# Side-chain swaps in a minibinder against a DUF3601 protein

The target was a DUF3601 domain-containing protein from Bacteroidota.

Target sequence: MVSVETCNGHLSDLRQGDRIKVIRGFKDFDGDEIKPDTVWTFVSYNYFPYDDGYTFTFDEGVIRLAGIDERNVLVLENAPQYFDLLT

Starting minibinder: GPNIRIIALPNEPDELSIMYQPNTNTLTIYVPPGGDIEEFLEIFVDNLGPDFVLSPEAKAYVRKRGISPEKFKRRLRRFLARILERIRRQ

Structure prediction before any mutation:
Amino acid sequence: MVSVETCNGHLSDLRQGDRIKVIRGFKDFDGDEIKPDTVWTFVSYNYFPYDDGYTFTFDEGVIRLAGIDERNVLVLENAPQYFDLLT
Amino acid sequence: GPNIRIIALPNEPDELSIMYQPNTNTLTIYVPPGGDIEEFLEIFVDNLGPDFVLSPEAKAYVRKRGISPEKFKRRLRRFLARILERIRRQ
């Protein structure tokens, strides 16, 4: 059984190589629409204290979520509501 | 305490960012051009201690980026606390 690394439901708990499927769409901080059924493979993230923000890098693209944006905080802190971890 | 590797490297953009690689428990601090590598390492290390005070130069840099030094420290401590808690649960 593969254990899920998402502790406390925060998106930064992903591990390199985790595959995620988007189950609820949202708009990231750059205004990009992240659509349901998107399947991406996680690589790493960078944290930026200036806007309490993250750039999550996947093999397929990036998702930008800023801690100063209430909608982004919901995604960051409630990751299981927006993503399934496939492996 | 928990085993975490912290390294600091120069950044090309004039911004601070922190990359976390969970597979190796490594934090890489990308220090802005003209930033003091040792000082930024010390900021991360001191967030495990009670009394760290940013130098005047570090305060000036943080203010130039539009954030108060107090807010900067609070956000960094919260971020590091999340990382340390994750490692303790491994």

All structures and binding effects were predicted computationally, not measured.

## 1. N3I

The binder's loop residue N3, swapped for isoleucine, had no lasting contact with the target. Predicted affinity was much lower, and the starting design remained the running best. The variant could not be placed reliably on the target, a result the contacts did not explain.

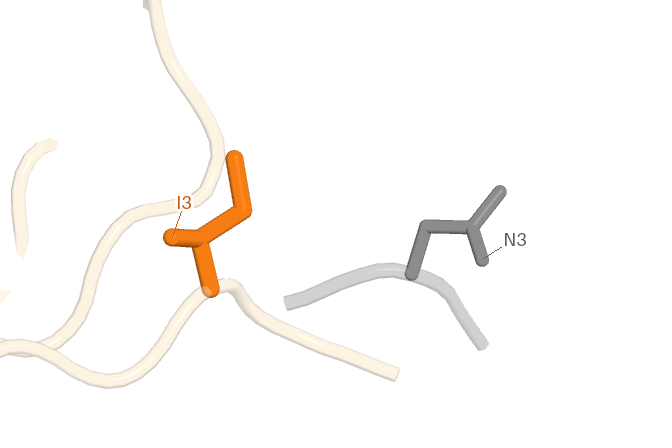
N3I overlaid on the earlier pose, with the old side chain gray and the new orange; target residues, blue in close-ups, are too distant to appear. Each close-up shows one of several predicted models, with close polar atoms joined by dashes; the text follows the consensus of the predictions, so the two can differ.

## 2. L9Q, L16P, I18S

Binder L9 made no stable contact, L16 rested against target P49 and Y50, and I18 touched target P49 while pairing backbones with Y47. The modelled interface deteriorated sharply. No dependable binding mode emerged, perhaps because proline and serine disturbed the pairing strand and its preceding loop.

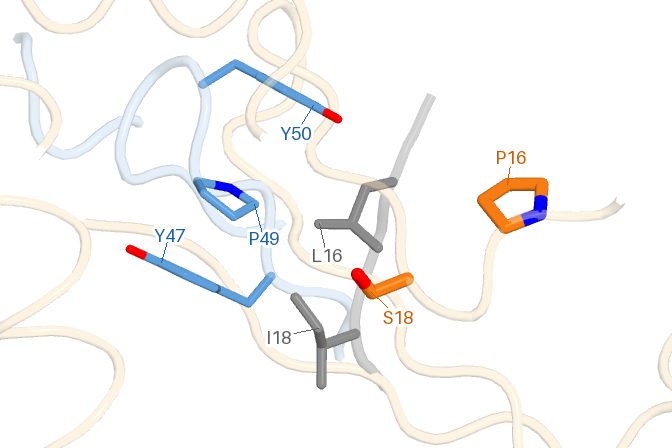
I18S and L16P overlaid on the earlier pose, with target Y47, P49 and Y50.

## 3. Y20F, R65N, F79K, R86H

Binder Y20 paired with target Y45, and R65 leaned on target Y50. In helix 3, F79 met target Y45, Y47 and Y54, while R86 hydrogen-bonded to the target's S12–L14 backbone. Predicted affinity fell steeply, and no reliable complex resulted. A lysine among aromatic rings was one plausible cost, but no swap was isolated.

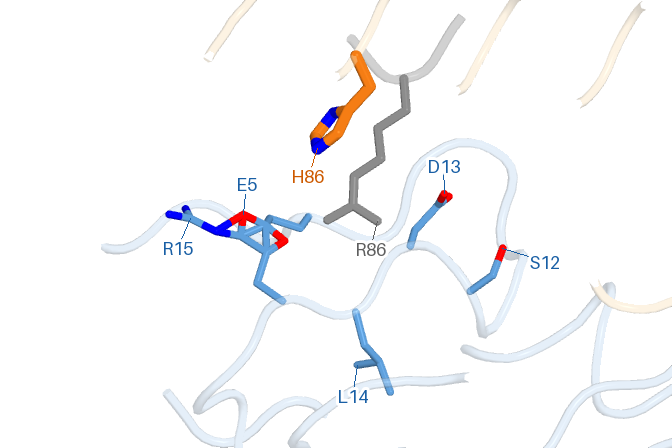
R86H overlaid on the earlier pose, with target S12, D13, L14 and R15.

## 4. R82F

In binder helix 3, R82 lay against target H10 and hydrogen-bonded to Y54. With phenylalanine, predicted affinity was lower. The ring still met H10 but could not form the hydrogen bond, and binder Y20 lost its backbone pairing with target Y45. Either loss may have contributed.

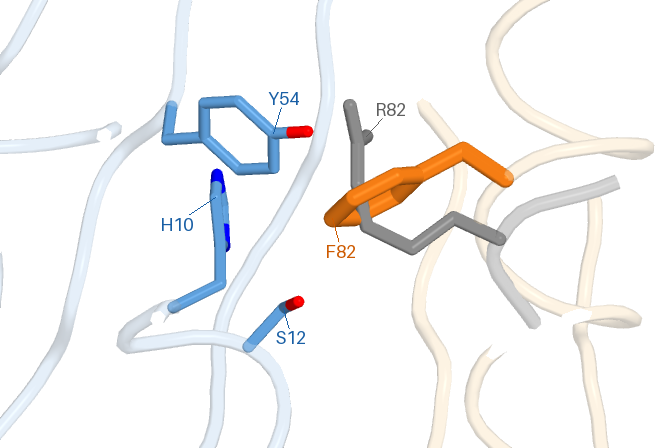
R82F with target H10, S12 and Y54.

## 5. N23D, Y30R, Y61R

The binder's loop residue N23 hydrogen-bonded to target Q16, while Y30 in strand 3 and Y61 in helix 2 grazed target N46 and Y50, respectively. The modelled interface improved, making this variant the running best. D23 only brushed Q16, and neither arginine engaged the target. Binder L76 gained contact with target P49, although Y20 lost its backbone pairing. Aspartate may have suited the nearby positive charge of target R15, but the credit could not be divided.

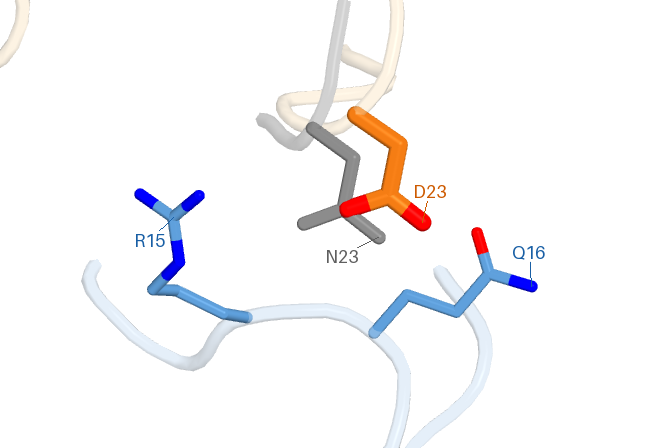
N23D with target R15 and Q16.

## 6. E15S, F72M, E85D

The binder's loop residue E15 touched target F48; in helix 3, F72 covered target P49 and Y50, and E85 skimmed target C7. Predicted affinity was lower than for the running best. S15 met Y50 instead of F48, M72 kept its predecessor's partners, and D85 made no stable contact. Poorer coverage of target F48 and P49, the latter no longer touched by binder L16, was a possible cause.

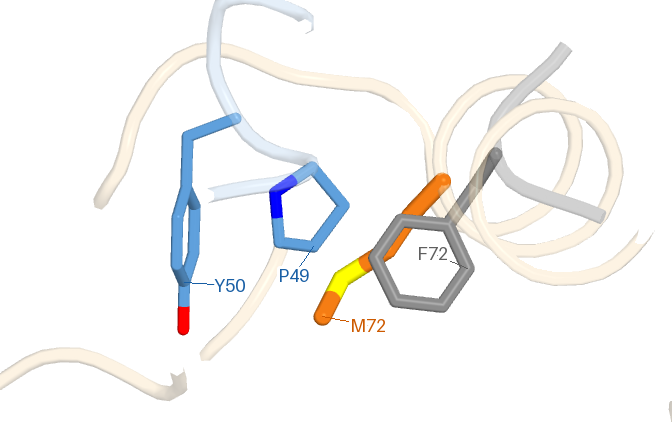
F72M with target P49 and Y50.

## 7. R78K, F79W, R89Q

Along binder helix 3, R78 and R89 formed salt bridges with target E77 and D13, respectively, and F79 sat against target Y45 and Y47. A large deterioration of the modelled interface followed. K78 and Q89 lost those bridges, while W79 hydrogen-bonded to Y45 and also reached target Y54. Both lost charge pairing and added bulk could have mattered.

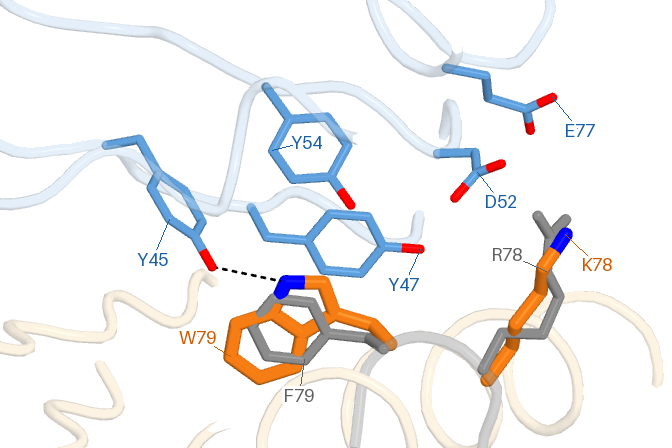
F79W and R78K with target Y45, Y47, D52, Y54 and E77.

## 8. M19T, F72M, R75L

Binder M19 lightly touched the target's S44–N46 strand, F72 covered target P49 and Y50, and R75 hydrogen-bonded to their backbone beside target D52. Predicted affinity was far lower, with no trustworthy placement. Leucine was a likely culprit, offering neither side-chain hydrogen bonds nor positive charge, though it was not tested alone.

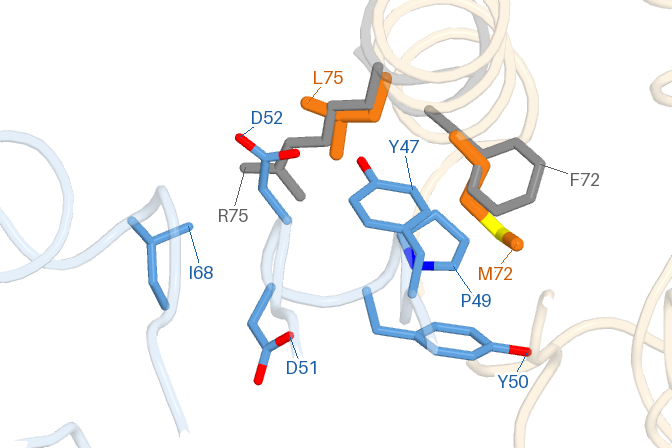
R75L and F72M with target Y47, P49, Y50, D51 and D52.

## 9. L16P

Binder L16, just before strand 2, rested on target P49. Proline alone made the modelled interface deteriorate greatly. P16 had no persistent partner, and binder L76 also lost P49. Proline's constrained backbone and short reach probably kept the loop from fitting this surface.

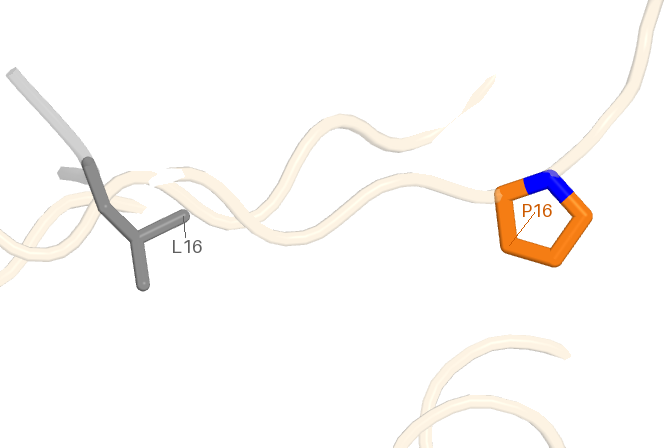
L16P with the old binder overlaid on the new pose and no target residue near enough to draw.

## 10. I67V

In the loop between binder helices 2 and 3, I67 contacted target Y50. Predicted affinity was higher with valine, and this variant became the running best. V67 still touched Y50, while binder L16 and R75 gained backbone hydrogen bonds to target Y50 and Y47, respectively. The smaller side chain may have let neighbouring residues settle closer.

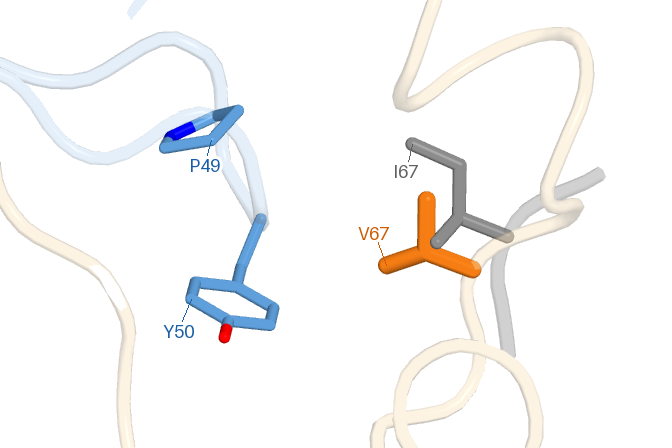
I67V with target P49 and Y50.

## 11. I4L, E57A, I83V, E85D

Binder I4, E57 and E85 had no lasting target contacts, and I83 in helix 3 merely grazed target Y45. The modelled interface improved, and all four swaps entered the running best. The new residues stayed equally peripheral. Binder Q90 gained a hydrogen bond to target R15, while R82 lost its bond to target Y54, suggesting that bond was dispensable. The contacts gave no clear explanation for the gain.

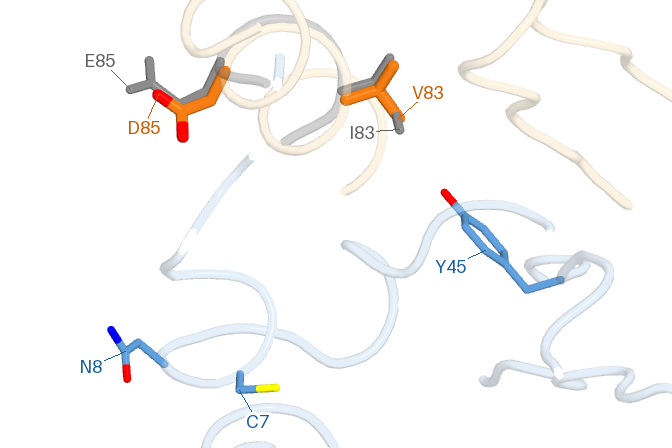
E85D and I83V with target C7, N8 and Y45.

## 12. L76R

L76 in binder helix 3 made nonpolar contact with target P49. Arginine gave much lower predicted affinity. It still reached P49, but the binder shifted, and target R15 lost its salt bridge to binder D23 and its hydrogen bond to Q90. A long, charged side chain probably fitted poorly against the proline ring.

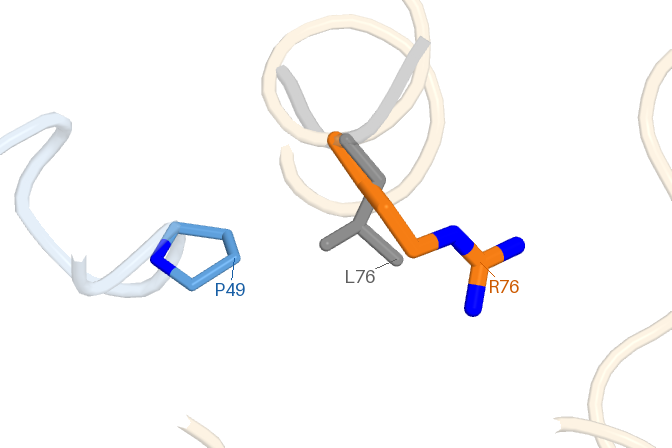
L76R with target P49.

## 13. L16P, I18S, M19N

Binder L16 held target P49 and Y50, I18 paired backbones with target Y47, and M19 touched target S44. The modelled interface deteriorated severely. None of the replacements kept a stable contact, the binder moved, and its E15 and S17 left target F48. Proline, already harmful alone, may have accounted for much of this separation.

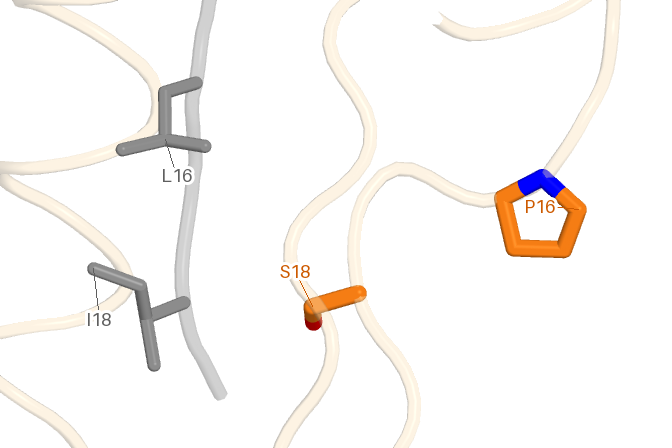
L16P and I18S with the old binder overlaid on the new pose and no target residue near enough to draw.

## 14. E15F, M19N, V67F, Q90I

Binder E15 lay against target F48 and Y50, M19 against target S44, and V67 against target Y50; the terminal Q90 hydrogen-bonded to target R15. Predicted affinity dropped far below that of the running best. Both phenylalanines kept the old partners, and N19 gained hydrogen bonds to target N46 and the Y45 backbone. However, R15 lost its links to binder positions 23 and 90. Those losses, or crowding around Y50, may have outweighed the new bonds.

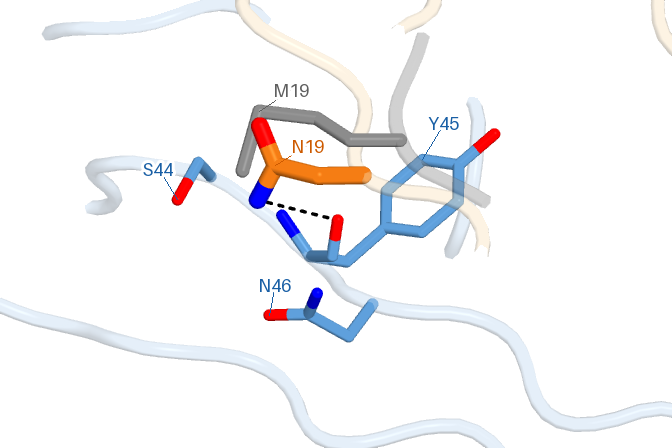
M19N with target S44, Y45 and N46.

## 15. F79W

Binder F79 nestled among target Y45, Y47 and Y54. With tryptophan as the only swap, predicted affinity was much lower. W79 retained these partners and hydrogen-bonded to Y45, but binder M19 left target S44 and D23 lost its salt bridge with target R15. The larger ring probably disturbed the fit nearby.

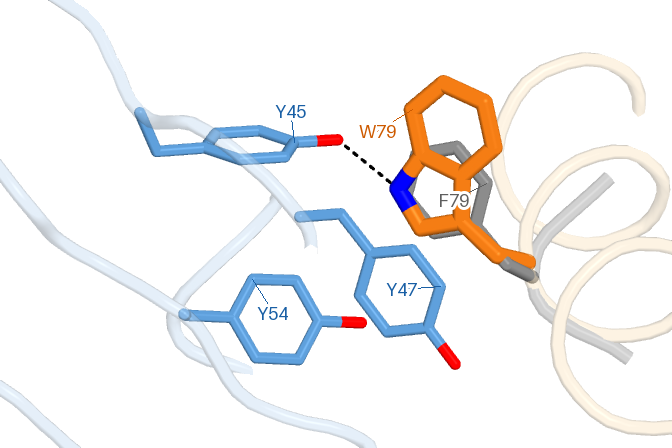
F79W with target Y45, Y47 and Y54.

## 16. N47L

N47 in binder helix 1 had no regular contact with the target. The modelled interface deteriorated with leucine, leaving the running best unchanged. L47 likewise found no partner, so the contacts offered no explanation.

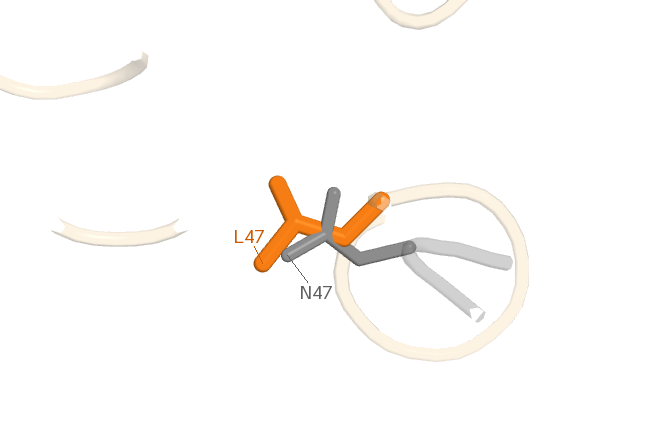
N47L, with no target residue near enough to draw.

## The final design

Variant 11 was the overall best, with far higher predicted affinity than the start and a confidently modelled interface. It carried I4L, N23D, Y30R, E57A, Y61R, I67V, I83V and E85D.

Final sequence: GPNLRIIALPNEPDELSIMYQPDTNTLTIRVPPGGDIEEFLEIFVDNLGPDFVLSPAAKARVRKRGVSPEKFKRRLRRFLARVLDRIRRQ

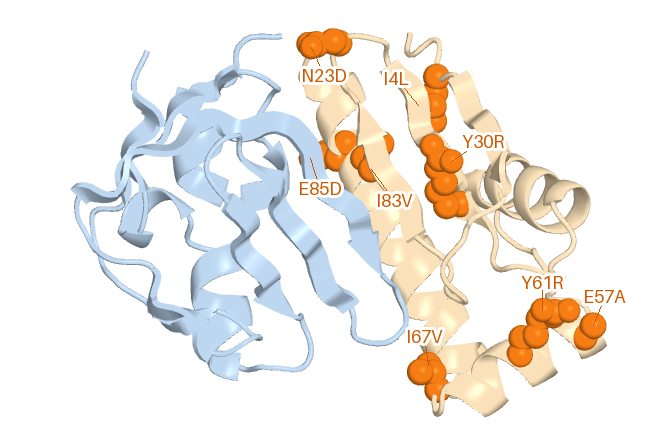
The final complex, with the target pale blue, the binder pale orange and side chains that differ from the start as orange spheres.

## What the predictions favored

The predictions favored nonpolar cover for target P49 and Y50, supplied by binder L16, F72, L76 and a compact V67. Beside it, binder I18 paired backbones with target Y47, and R75 donated hydrogen bonds to the target loop's backbone. At binder position 79, phenylalanine suited the target's tyrosine cluster.

Polar residues completed the preferred interface. Binder R82 met target H10, R86 bonded to the target's S12–L14 backbone, and R89 paired with target D13, while binder D23 and Q90 held target R15.

Single swaps argued against proline at binder position 16, arginine at 76, tryptophan at 79 and phenylalanine at 82, and against N3I and N47L outside the interface. Combined swaps suggested, less firmly, keeping the other arginines of helix 3. Extra hydrogen bonds did not ensure higher predicted affinity when contacts elsewhere were lost.